# Substitutions in a nanobody against YdcN

Our target is the putative HTH-type transcriptional regulator YdcN from Duffyella gerundensis.

Target sequence: MHKLAQYMAAQLRMLRQQRRWSLAEAAERTGVSKAMLGQIERTESSPTVATLWKIATGFNVPFTTFIEPDSLATEPAQPVVHDVNQPISVTQLFPYDSEFNMDMLLIQMAPGSRSDSDPHRPGVVEHIWVVRGVLALKIETRWLRLTQGDTLRFAADVPHSYANAGNTMVQFHDVVLYPDAKS

Starting nanobody: QVQLVESGGGLVQAGGSLRLSCTASGRTSSIFVMAWFRQAPGKERDRVSAIRLSGGSTWYHDSVKGRFTISRDNAKNTVYLQMNSLKPEDTAVYYCAASRVELSNFDLVVDYWGQGTQVTVSS

Every structure and every effect on binding here is a computed prediction, not a measurement.

## p.Glu102Leu

We begin in the nanobody's CDR3 with p.Glu102Leu, and the predicted verdict is strongly destabilizing for binding. Glu102 lies against the target's Arg153, pairing with its backbone and forming a salt bridge. With leucine, the nanobody cannot be placed reliably, plausibly because the charge pairing is gone. The starting nanobody remains our reference, the best design so far and the one we build on.

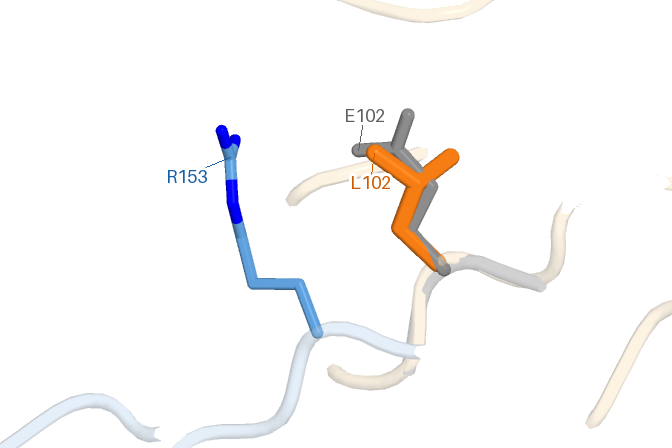
Here is p.Glu102Leu by target Arg153, with the old side chain gray, the new one orange and the target blue. Only one of the repeated predictions is pictured each time, with dashes for its possible hydrogen bonds; the discussion ignores those that don't recur across predictions.

## p.Ser54Gly/p.Ser104Tyr

The predicted affinity of p.Ser54Gly/p.Ser104Tyr trails that of the reference. In CDR2, glycine gives up a faint contact with target Arg153. In CDR3, tyrosine keeps the backbone pairing with target Thr151 but loses serine's additional hydrogen bond and snug fit. A small hydroxyl may suit this strand better, though we cannot separate the two substitutions.

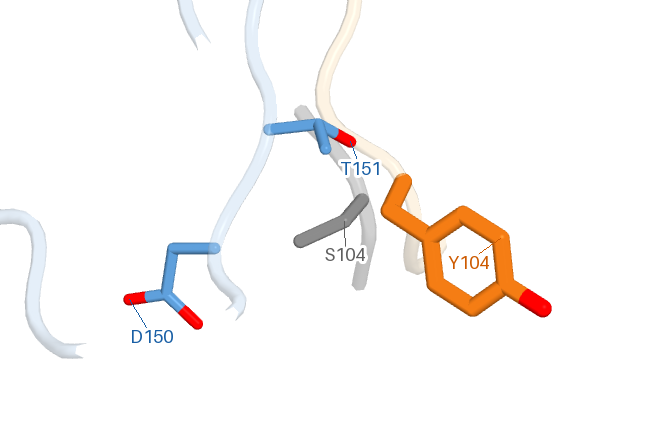
We see p.Ser104Tyr beside target Asp150 and Thr151.

## p.Leu103Asn

With p.Leu103Asn in CDR3, modelled binding is enhanced. Leucine and the more polar asparagine both rest against the target's Leu152, so the contacts do not explain the gain. This design becomes the reference.

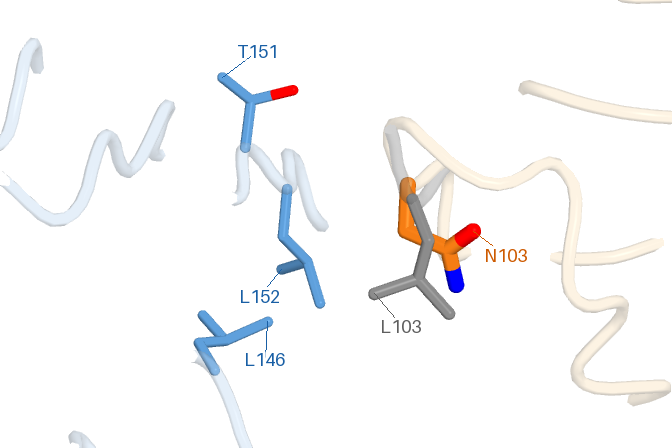
This is p.Leu103Asn with target Leu146, Thr151 and Leu152.

## p.Ser30Gly/p.Val109Ile

In the p.Ser30Gly/p.Val109Ile design, binding is expected to be about as strong as in the reference. CDR1 position 30 grazes target Ala155 either way. In CDR3, the larger isoleucine keeps valine's contact with target Leu144 and also reaches Arg142, without evident net benefit. We keep neither substitution.

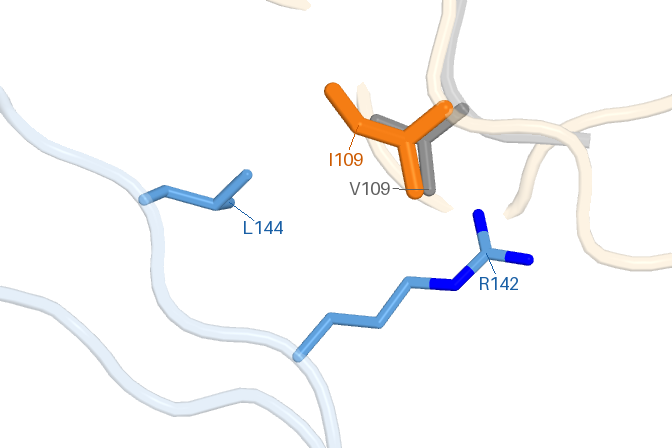
Target Arg142 and Leu144 appear with p.Val109Ile.

## p.Phe32Tyr/p.Ser54Pro

For p.Phe32Tyr/p.Ser54Pro, computed affinity is lower than the reference's. Phe32, in CDR1, nestles against the target's Val125, Arg153, Phe154 and Ala155, whereas tyrosine retains only Arg153. Proline, like serine before it, just brushes that arginine. The largely nonpolar patch may disfavor tyrosine's hydroxyl, although proline could contribute to the loss.

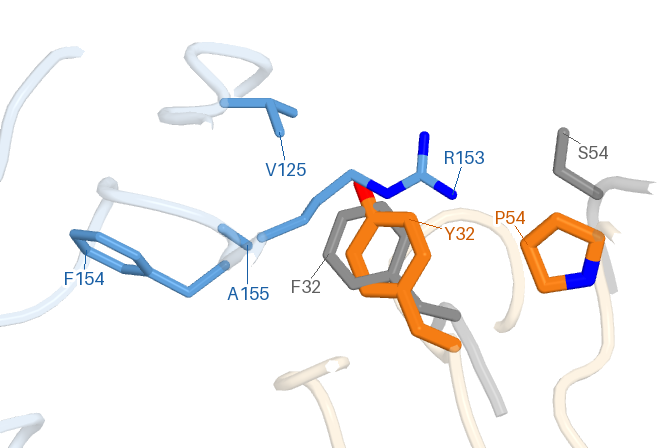
Here is p.Phe32Tyr/p.Ser54Pro with target Val125, Arg153, Phe154 and Ala155.

## p.Phe32Leu/p.Asn103Trp

What p.Phe32Leu/p.Asn103Trp produces is weaker predicted binding. Leu32 holds the target's Arg153 and Phe154 but loses Val125 and Ala155, while Trp103 spreads beyond target Leu152 to Leu144, Leu146 and Asp150. The nanobody's Arg100 also leaves target Ala155 and switches its salt bridge from Asp157 to Glu140. Extra contact from a bulky residue, then, need not mean a better interface.

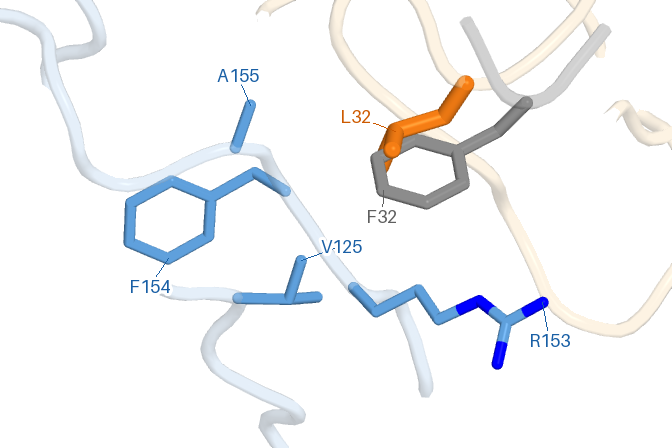
We see p.Phe32Leu beside target Val125, Arg153, Phe154 and Ala155.

## p.Val101Gly/p.Val109Gly

Next comes p.Val101Gly/p.Val109Gly, predicted to be severely destabilizing for binding. In CDR3, Val101 sits against target Ile139 and Leu152, and Val109 against target Leu144. The glycines only skim the surface. The nanobody's Leu108 moves onto the two target leucines, but its Asn103 loses its packing and its Ser104 its backbone pairing. The valines probably both cover hydrophobic surface and steady the loop.

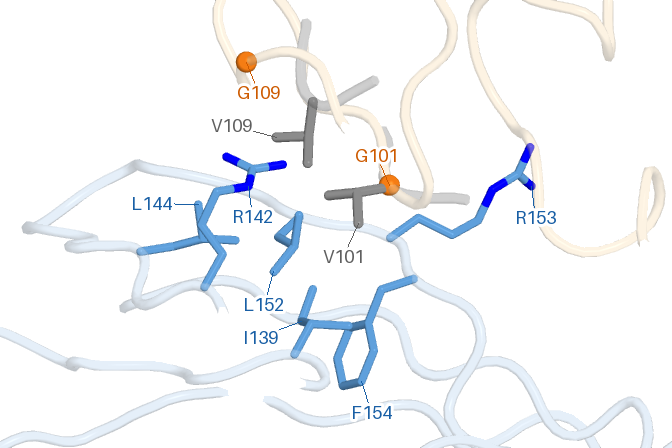
This is p.Val101Gly/p.Val109Gly among target residues including Ile139, Leu144 and Leu152.

## p.Arg27Lys

The computed affinity of p.Arg27Lys roughly equals that of the reference. Arg27, in CDR1, forms a salt bridge with target Asp157, while lysine, though also positive, finds no lasting partner. That bridge therefore seems dispensable. The reference keeps its arginine.

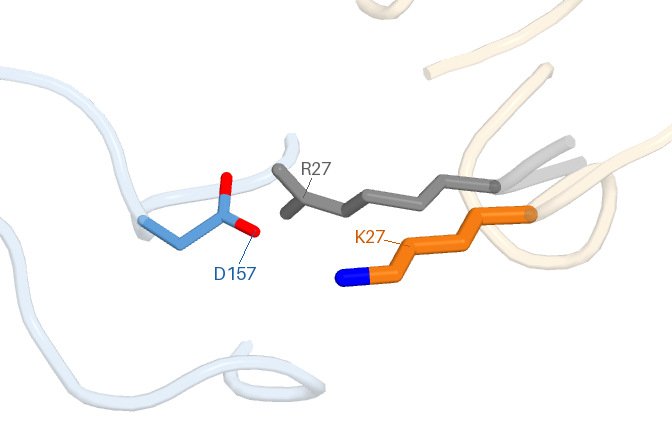
Target Asp157 appears with p.Arg27Lys.

## p.Asn103Gly/p.Ser104Tyr

With p.Asn103Gly/p.Ser104Tyr, modelled binding is greatly diminished. The packing on target Leu152 and the hydrogen bonds to target Thr151 give way to glancing contacts. Recall that Tyr104 keeps its backbone pairing when its neighbor is leucine. A flexible glycine there may let this stretch slip off the target's strand.

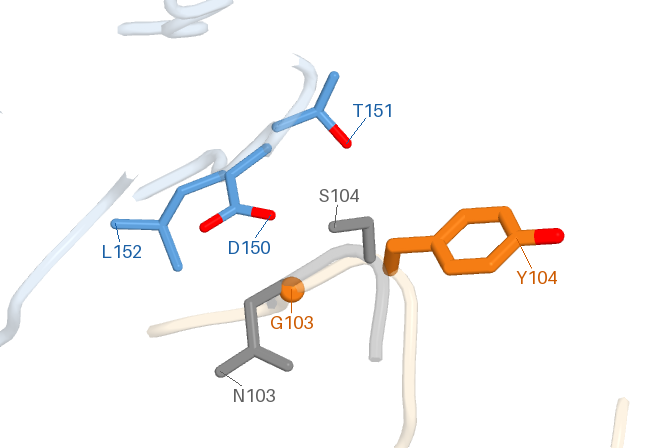
Here is p.Asn103Gly/p.Ser104Tyr with target Asp150, Thr151 and Leu152.

## p.Phe32Ser

In the p.Phe32Ser design, binding is expected to be far weaker than in the reference. Small, polar serine replaces the ring spanning target Val125, Arg153, Phe154 and Ala155, and no dependable bound arrangement emerges. Because this substitution comes alone, it points directly to Phe32 as an anchor.

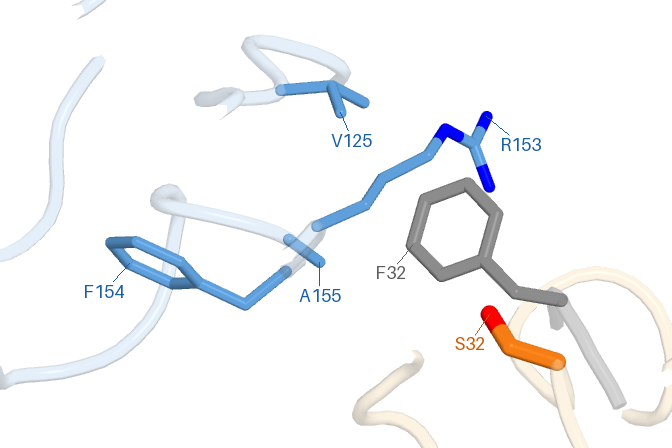
We see p.Phe32Ser beside target Val125, Arg153, Phe154 and Ala155.

## p.Ser30Tyr/p.Ser104Thr

For p.Ser30Tyr/p.Ser104Thr, predicted affinity is lower than the reference's. Tyr30 turns a light touch on target Ala155 into packing against it and Gly123. Thr104 keeps serine's hydrogen bonds to target Thr151 and bonds further with it, but no longer packs there. Added bulk at either site could be responsible; the contacts do not settle it.

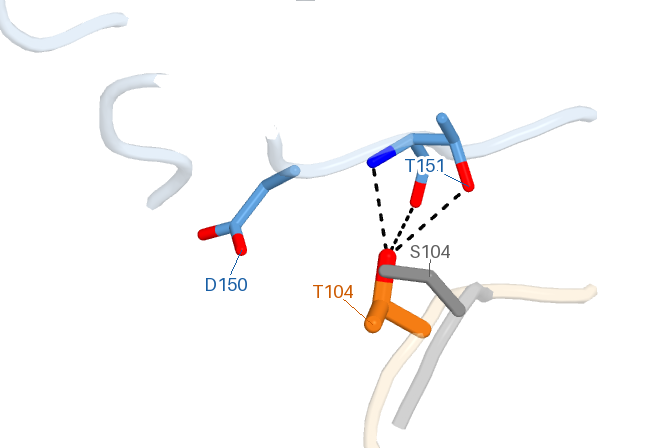
This is p.Ser104Thr with target Asp150 and Thr151.

## p.Asp107Ile/p.Asp111Asn

What p.Asp107Ile/p.Asp111Asn produces in CDR3 is tighter predicted binding. Asp111 holds a negative charge near the target's equally negative Glu140, which neutral asparagine merely brushes. Asp107 has no stable partner, while isoleucine lightly touches target Arg142. The backbone of the nanobody's Leu108 gains a hydrogen bond to that arginine, although Phe32 loses its packing on target Ala155. Relief of repulsion is a likely explanation, but neither substitution is tested alone. Both enter the reference, alongside Asn103.

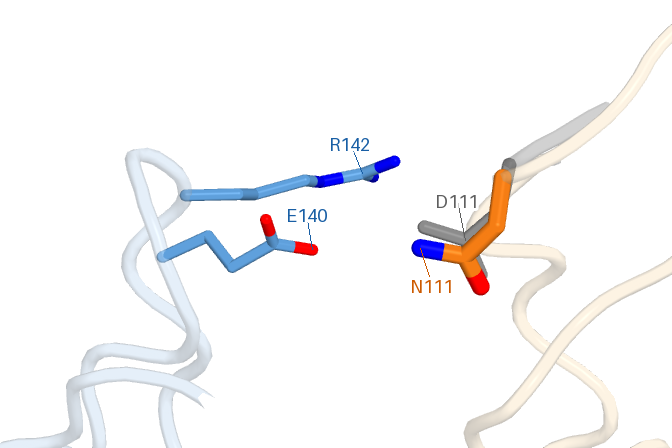
Target Glu140 and Arg142 appear with p.Asp111Asn.

## p.Phe32Tyr/p.Val101Phe

Now take p.Phe32Tyr/p.Val101Phe, where the computed verdict is strongly destabilizing for binding. In the reference, Phe32 covers target Val125, Arg153 and Phe154, and Val101 covers target Ile139 and Leu152. With both enlarged, we get no trustworthy model of the complex. Crowding is plausible, but we have no new contacts to confirm it.

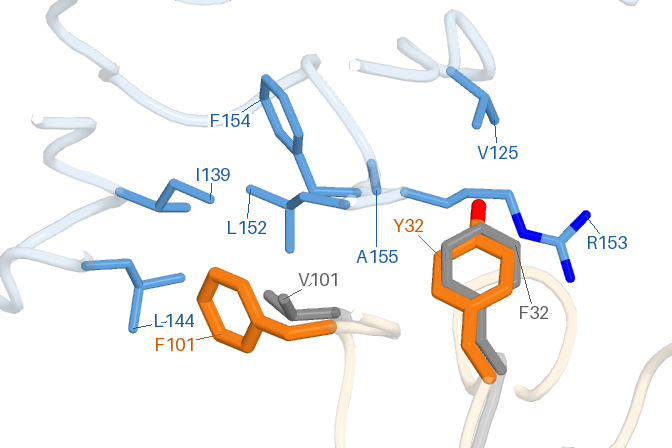
Here is p.Phe32Tyr/p.Val101Phe among target residues including Val125, Ile139, Leu152 and Phe154.

## p.Asn103Leu/p.Asn111Asp

The predicted affinity of p.Asn103Leu/p.Asn111Asp falls far behind that of the reference. Both positions return to their starting residues. Leu103 still rests on target Leu152, but Asp111 again faces target Glu140, and the nanobody's Leu108 loses its hydrogen bond to target Arg142. This fits the idea of repulsion, and shows that Ile107 cannot sustain the gain without the asparagine pair.

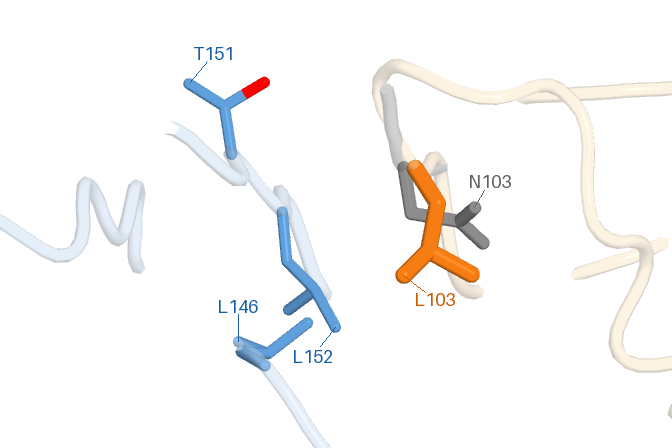
We see p.Asn103Leu beside target Leu146, Thr151 and Leu152.

## p.Arg27Lys

With p.Arg27Lys made on the current reference, modelled binding is essentially preserved. Here Arg27 only grazes target Pro122, and lysine makes no persistent contact. Again the position seems to contribute little, and the reference stands.

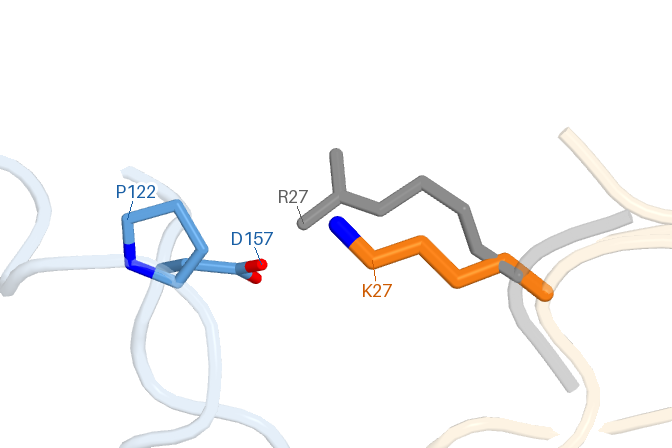
This is p.Arg27Lys with target Pro122 and Asp157.

## p.Ser30Thr/p.Phe106Trp

In the p.Ser30Thr/p.Phe106Trp design, binding is expected to be stronger than in the reference. Threonine, with its extra methyl group, settles against target Ala155, which serine hardly reaches. CDR3 position 106 has no consistent target contact with either ring. The new packing offers an explanation, though tryptophan could act indirectly. We keep both.

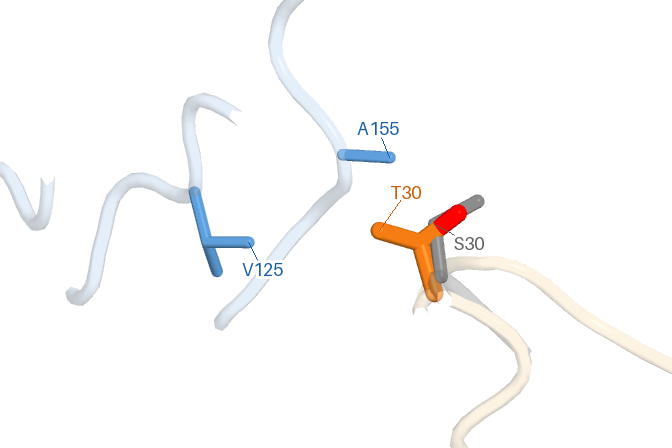
Target Val125 and Ala155 appear with p.Ser30Thr.

## p.Ser30Thr/p.Leu103Asn/p.Phe106Trp/p.Asp107Ile/p.Asp111Asn

Together, these substitutions give our best design, with a confidently modelled interface and far better predicted binding than the starting nanobody.

Final nanobody: QVQLVESGGGLVQAGGSLRLSCTASGRTSTIFVMAWFRQAPGKERDRVSAIRLSGGSTWYHDSVKGRFTISRDNAKNTVYLQMNSLKPEDTAVYYCAASRVENSNWILVVNYWGQGTQVTVSS

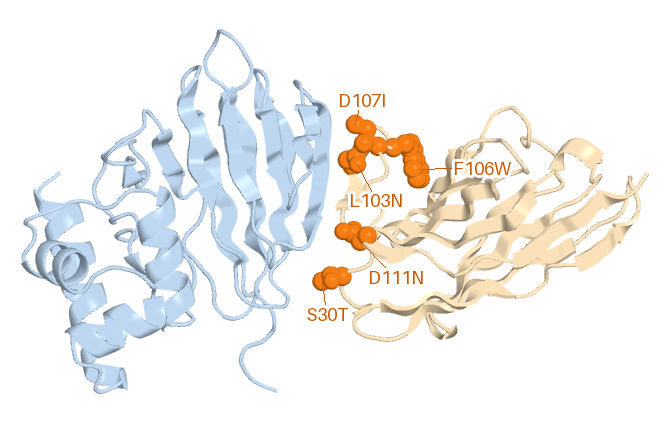
The whole final complex shows the target in pale blue, the nanobody in pale orange and the substituted side chains as orange spheres.

So what does YdcN want from a binder? The predictions favor a CDR3 that runs along the target's strand, with Arg100, Glu102 and Ser104 pairing backbone to backbone with target Ala155, Arg153 and Thr151, respectively. They favor a negative side chain at 102, facing target Arg153, and apparently a small serine at 104. Arg100 also bridges to target Asp157, and the nanobody's Asn105 and Leu108 hydrogen-bond to target Asp150 and Arg142, though we never vary those three nanobody positions.

Around that strand, the predictions favor well-fitted nonpolar contacts: Phe32 on target Val125, Arg153 and Phe154, Val101 on target Ile139, Leu152 and Phe154, and valine or isoleucine at 109 on target Leu144. They prefer asparagine to leucine at nanobody position 103. On the evidence of paired substitutions, they also lean toward threonine at 30 and a neutral residue at 111.

What they disfavor is stripping away the nanobody's Phe32 ring or Glu102 charge, putting glycines into the contacting part of CDR3 and, with less certainty, adding bulk at positions 32, 101 or 104 or placing a negative charge beside the target's Glu140.